Side-chain changes in a nanobody directed at a bacterial translation initiation factor

A glutamate on a helix stands out at this site on a bacterial translation initiation factor, a lone acidic residue among leucines, lysines and a tyrosine. The binder is a nanobody (VHH) of 122 residues. All structures are computed, and every effect on binding is a prediction, not an experimental result. Numbering runs sequentially along each chain and follows no antibody scheme.

Target sequence: MVRVGLESKGRGGKKVSVITGLPLSDTEFDTLTTKLKRTCGTGGTHKDGQIEIQGDHREKLMAELQKLGYKPKKTGG

Starting design: DVQLVESGGGSVQAGGSLRLSCAASGRTSSIKVMAWFRQAPGKEREFVVAIRLFFKSASYADSVKGRFTISVDNAKDTVYLQMNSLKPEDTAVYYCAASKLIYLTGQIFDYWGLGTQVTVSS

Backbone model:
């Protein structure tokens, strides 16, 4: 199940949107992360099967993942 | 709605090559995955290859790896299956299929073509 959540990271509690449950190859993670960073206009990375996008962009991320053919579930917040 | 039309089937000798095409028409922007399946007489339909259009990444059945190659022309909403080093066991009706969802396994395909016959003689 693809999930879109929100976390606070130790840099003064800065918000990070986190996408989990994506069974992708490393190359596919690169492609999707680049697309999502552009959609949200911010920085991000992927590691250990998760994508992190700086800030709370969960609504944009939900919409984009649905457009790509996933059935994501929003968590947290 | 979406229609899928296969072409390029035919008869060849073992070791030969064929190139199949599947042209999609209609509401093609909804398509996220395109795939080929095949069915030999008396056997269940089996997966051959799928490609996820956004990633341009393909997954092949073990029985065809190294011999078959899928490719996509996004401008024409068409996928191709290049079949090399054909064997008699590749004889089947080949079906094009498409899905609106981008699941990895157990995926149900929403649209199917009518199929094109491939016959490989020894």

In the starting model, that glutamate, target E28, forms a salt bridge with binder R52 and a hydrogen bond with binder S57, both in CDR2. From the same loop, F54 lies against target T31, L32, K35 and L68, and F55 against target L24, E28, T31 and L32. Binder K32 in CDR1 and L101 and I102 in CDR3 meet the target stretch from K67 to K71. Each variant is built on the current lead, initially the starting design, and all changes are in the binder.

Benchmarked against the current lead, the F54L and L104W variant ranks far lower for predicted binding. It cannot be placed reliably on the target. Leucine offers less surface than the F54 ring to target T31, L32, K35 and L68, while tryptophan adds bulk at a CDR3 position that had no stable contact. Either could be responsible.

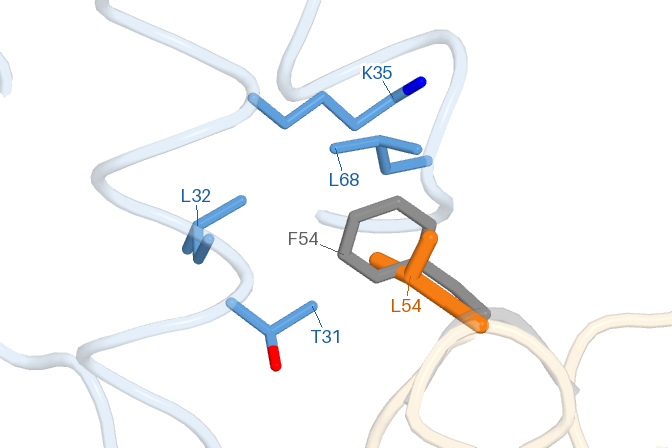
F54L beside target T31, L32, K35 and L68, with the old side chain in gray, the new one in orange and target residues in blue. In every panel, a dashed line is a polar contact in that particular model; only those that persist from model to model count as bonds in the text.

With K32E and F54W, the modelled hold on the target loosens sharply, and the binding position becomes uncertain. Binder K32 had hydrogen-bonded to the backbone of target K67 and touched L68 and G69. Glutamate cannot donate that bond, and tryptophan may be too large for the space F54 fills, but the two effects are not separated.

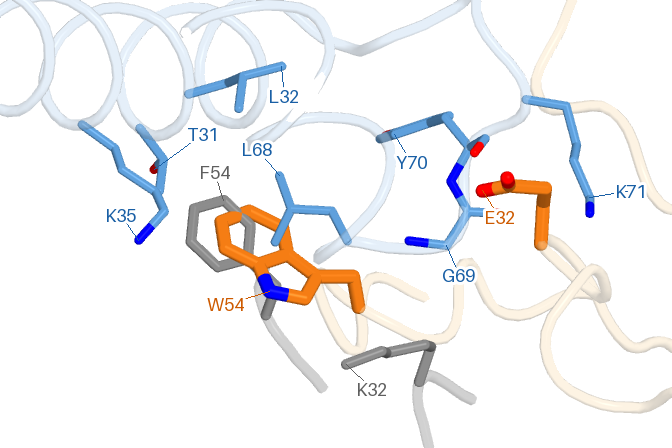
F54W and K32E with target T31, L32, K35, L68 and G69.

Together, R52Y and F54M push predicted binding steeply downward. No dependable arrangement of the complex emerges. Tyrosine lacks the charge that paired R52 with target E28, and methionine replaces a rigid ring with a flexible chain, so CDR2 plausibly loses polar and nonpolar support at once.

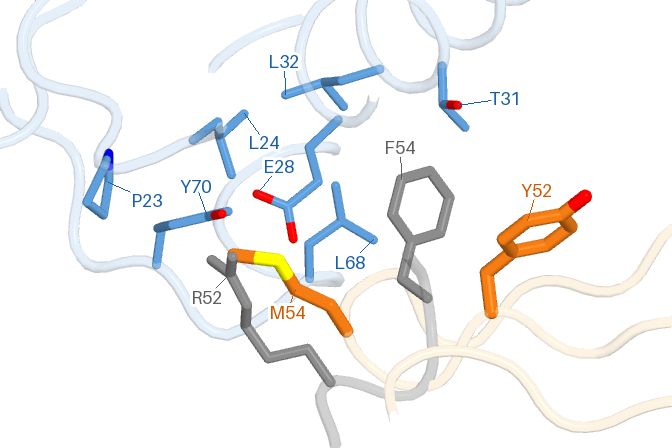
F54M and R52Y with target E28, T31, L32 and L68.

In the R52P variant, computed recognition of the target is much poorer. Proline makes no lasting contact, so the salt bridge to target E28 disappears, and binder F54 also loses touch with target L32. This single change shows that position 52 matters, although proline may distort the loop as well as remove the charge.

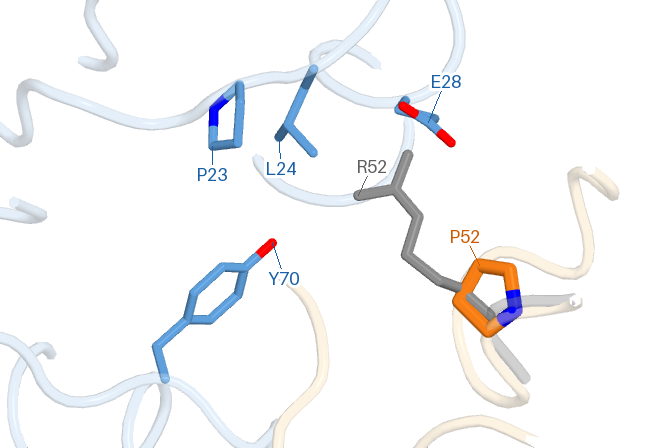
R52P with target P23, L24, E28 and Y70.

Set against the current lead, the F55V and Y103W variant ranks far lower for predicted binding. Its placement is unresolved. Valine is probably too short to span target L24, E28, T31 and L32 as F55 does. The larger ring at CDR3 position 103, where tyrosine only grazed target K71, may also contribute.

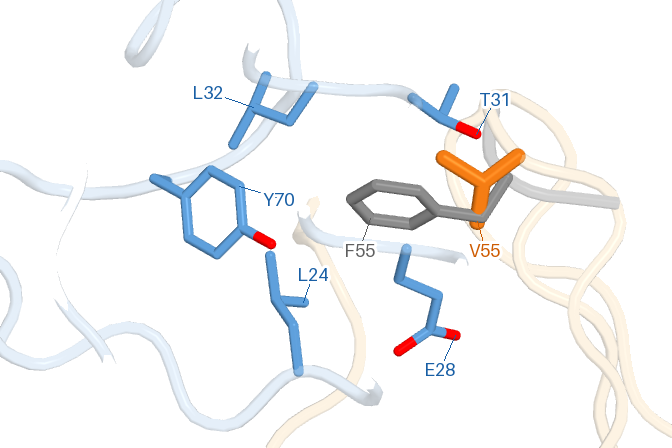
F55V, superimposed on the earlier design's pose, with target L24, E28, T31 and L32.

With Y103L, the modelled hold on the target tightens. Leucine gives up the faint contact with target K71 and makes no stable one of its own, but neighbouring binder L104 now rests against target M1 and Y70. The benefit therefore appears indirect, perhaps because a smaller side chain lets CDR3 settle differently. This variant becomes the current lead.

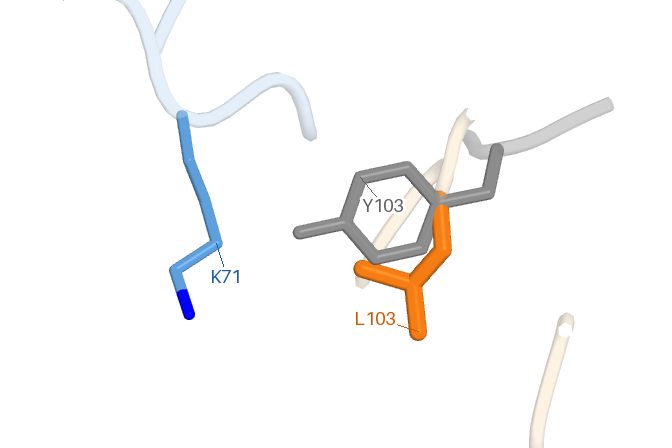
Y103L beside target K71.

The pair R52H and L101N drives predicted binding far downward, leaving no trustworthy model of the complex. Histidine is shorter than arginine and mostly neutral, a poor substitute in the salt bridge with target E28. Asparagine also removes the nonpolar surface that binder L101 laid against target K71. Their shares of the loss are unknown.

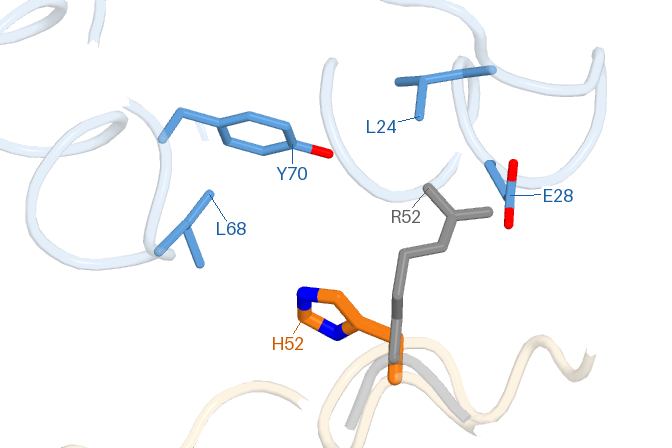
R52H, superimposed on the earlier design's pose, with target L24, E28, L68 and Y70.

In the R52F and I102L variant, predicted recognition is much poorer, and the binder has no well-defined position. Phenylalanine cannot pair with the charge of target E28. Binder I102 had lain against target G69 and Y70 and shared a backbone hydrogen bond with G69. Leucine could in principle keep both interactions, making the lost arginine the likelier cause.

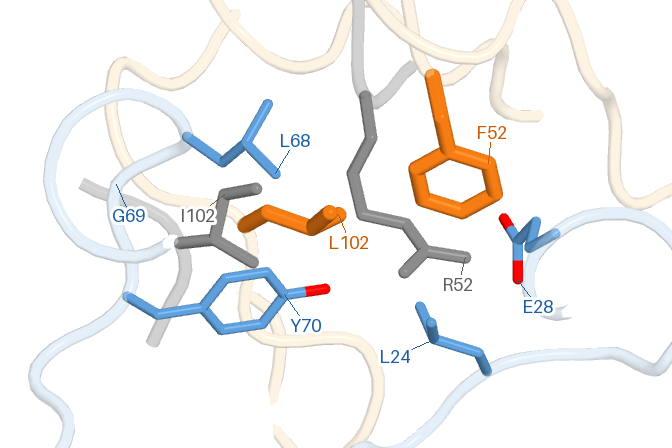
I102L and R52F with target E28, G69 and Y70.

Compared with the current lead, the F55W and I102T variant ranks far lower for predicted binding. It too fails to dock in a defined way. Tryptophan may crowd the surface around target L24 and L32 that accommodates F55, while threonine presents less nonpolar surface to target G69 and Y70. Neither change is tested alone.

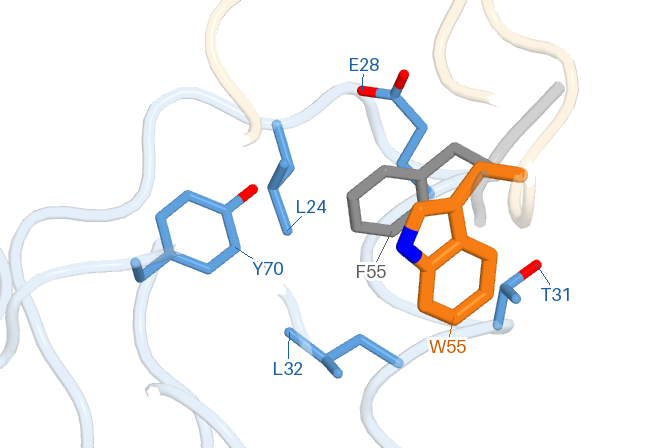
F55W, superimposed on the earlier design's pose, with target L24, E28, T31 and L32.

With I102M and L104Q, the computed hold tightens. Methionine preserves the backbone hydrogen bond to target G69 and the contacts with G69 and Y70. Glutamine makes no stable contact, whereas L104 in the current lead touched target M1, V2, P23 and Y70. The contacts do not explain the gain well, and neither change can take sole credit. Both join Y103L in the current lead.

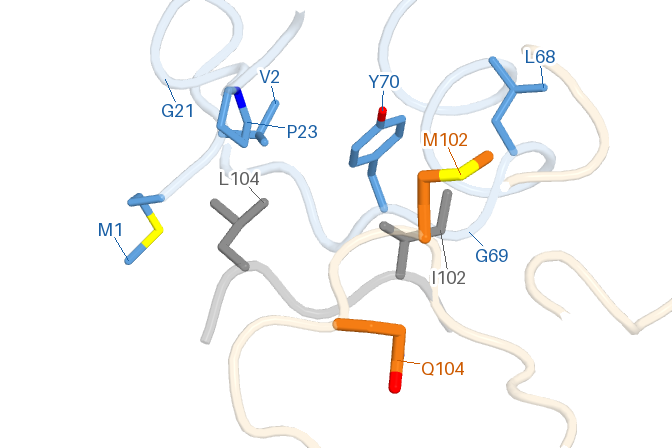
I102M and L104Q with target M1, V2, P23, G69 and Y70.

K100R moves predicted binding essentially nowhere. At this CDR3 position, lysine and arginine alike only brush target G69. Exchanging one long, positive side chain for another at the edge of the interface appears to matter little, and the current lead keeps K100.

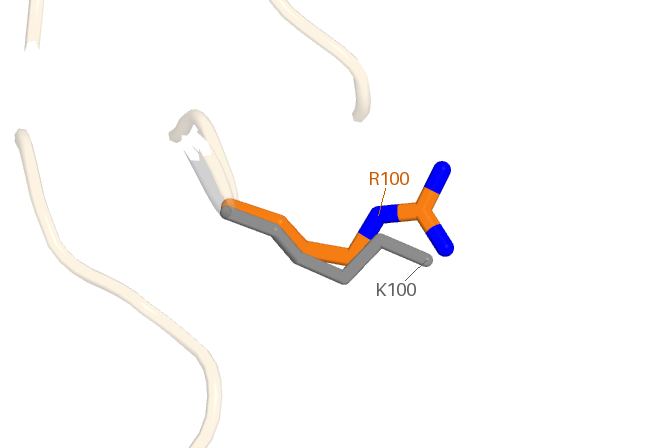
K100R, with no target residue close enough to be drawn.

In the R52Y and S57G variant, modelled recognition is much poorer, with no credible placement on the target. The changes remove both side chains that make polar bonds to target E28, one a salt bridge and the other a hydrogen bond. Glycine may also loosen CDR2, but the importance of S57 alone cannot be read from this pair.

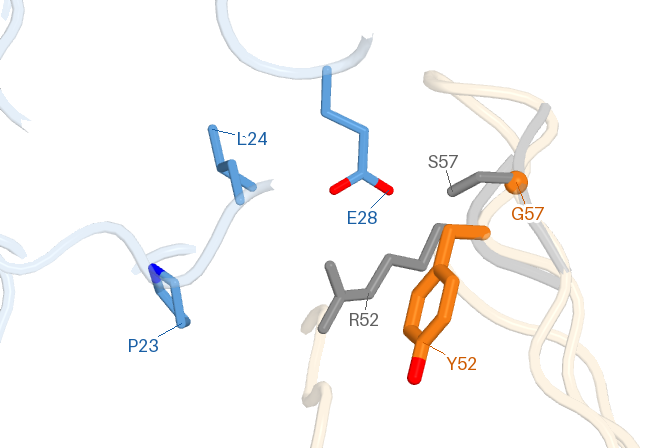
R52Y and S57G, superimposed on the earlier design's pose, with target P23, L24 and E28.

Benchmarked against the current lead, the R52E and F54Y variant ranks far lower for predicted binding. The geometry of the complex is again uncertain. Glutamate puts a negative charge where arginine met target E28, probably turning attraction into repulsion. Tyrosine adds a hydroxyl to the ring beside target L32 and L68, which may carry a separate cost.

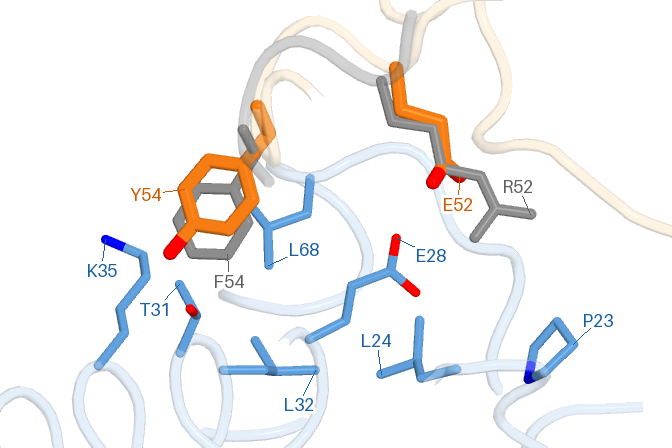
F54Y and R52E with target E28, T31, L32, K35 and L68.

With K32L and F55Y, the predicted hold loosens greatly. The leucine at binder position 32 still touches target L68 but loses G69 and the hydrogen bond to the K67 backbone. Y55 keeps target L24, E28 and T31 and gains a hydrogen bond to Y70, yet no longer reaches target L32. Binder L101 also parts from target K71. The new hydrogen bond evidently does not offset the combined losses.

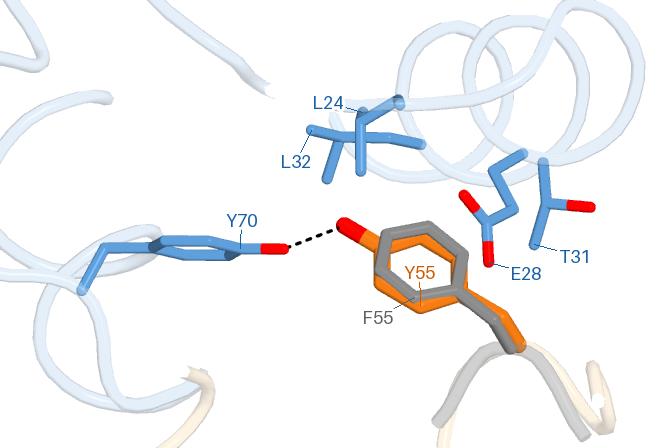
F55Y with target L24, E28, T31, L32 and Y70.

Combined, F54Y and F55V send predicted binding steeply downward, and no reliable complex is obtained. One CDR2 ring becomes more polar and the other gives way to a short, branched side chain. Both had covered target T31 and L32, so poorer coverage of this helix is a reasonable explanation.

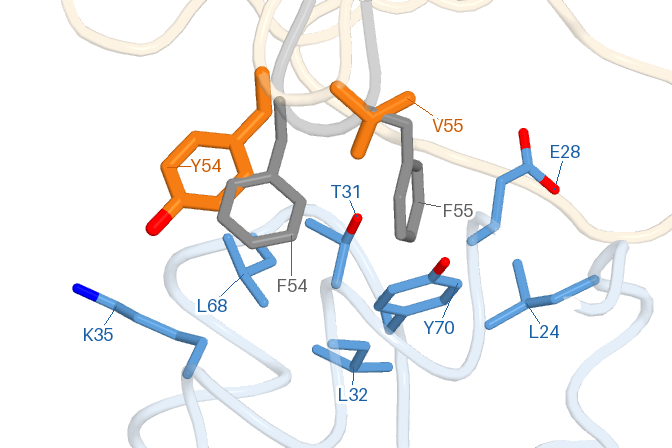
F54Y and F55V, superimposed on the earlier design's pose, with target L24, T31, L32, K35 and L68.

In the F55L variant, computed recognition is much poorer. This change alone leaves the binder without a settled position. Leucine is nonpolar, like phenylalanine, so the surface formed by target L24, E28, T31 and L32 seems to require the size and flat shape of the ring as well.

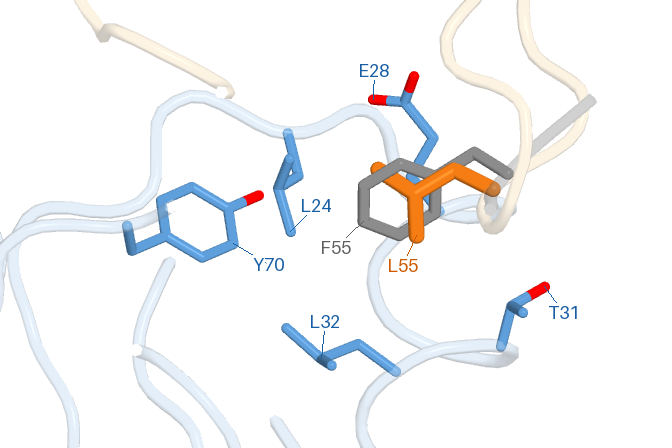
F55L with target L24, E28, T31 and L32.

Relative to the current lead, the Q107G and F109Y variant ranks higher for predicted binding. Neither CDR3 position makes a stable target contact before or after. Binder Q104, however, gains a hydrogen bond to the backbone of target P23, suggesting that one or both changes alter how the loop sits. Both are carried into the current lead.

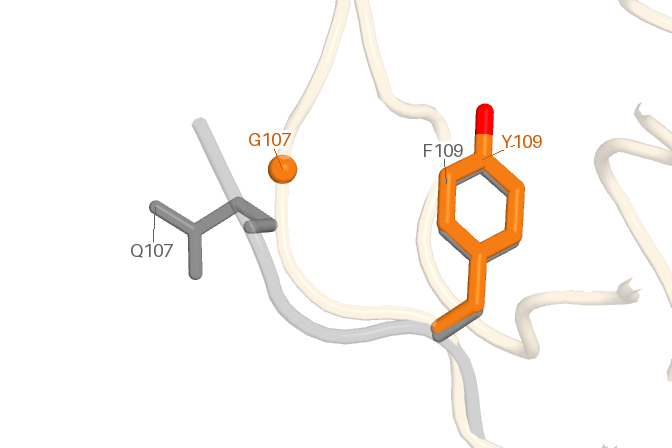
Q107G and F109Y, with no target residue close enough to be drawn.

With K32N and M102W, the modelled hold loosens sharply, and the binder cannot be located with any certainty. Asparagine may be too short to reach the backbone of target K67 as lysine does. Tryptophan may crowd target G69 and Y70 and disturb the backbone hydrogen bond at binder position 102. The cause could lie with either.

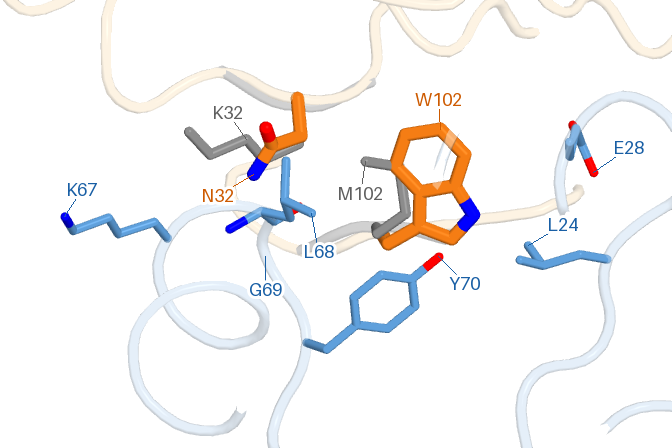
M102W and K32N, superimposed on the earlier design's pose, with target K67, L68, G69 and Y70.

The best design overall carries I102M, Y103L, L104Q, Q107G and F109Y, all in CDR3. It ranks far above the starting design for predicted binding, and its interface is modelled with confidence.

Final design: DVQLVESGGGSVQAGGSLRLSCAASGRTSSIKVMAWFRQAPGKEREFVVAIRLFFKSASYADSVKGRFTISVDNAKDTVYLQMNSLKPEDTAVYYCAASKLMLQTGGIYDYWGLGTQVTVSS

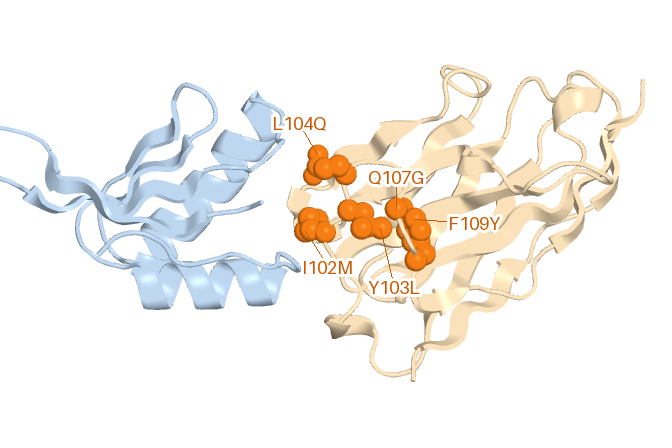
The whole final complex, with the target in pale blue, the binder in pale orange and side chains that differ from the start as orange spheres.

For this target, the predictions favor a binder that meets E28 with a positive arginine at position 52, accompanied by a hydrogen-bonding serine at 57. They favor phenylalanines at binder positions 54 and 55, covering the surface around target L24, T31, L32 and L68. Every variant that replaces R52, F54 or F55 fares far worse, whether the substitute is smaller, larger or aromatic. Single changes support this at 52 and 55, while the evidence at 54 and 57 comes only from pairs.

Along the target stretch from K67 to K71, the favored designs keep a lysine at binder position 32 to bond with the K67 backbone and a leucine at 101 against K71. At 102 they use a medium-sized nonpolar residue, methionine in the best design, whose backbone pairs with target G69. These preferences also rest on paired changes. The room for improvement appears to lie in CDR3, with leucine in place of tyrosine at 103 and, alongside G107 and Y109, a glutamine at 104 that reaches the backbone of target P23. The predictions argue against removing the charge opposite E28, reshaping the two CDR2 rings, or giving up established contacts for a new hydrogen bond.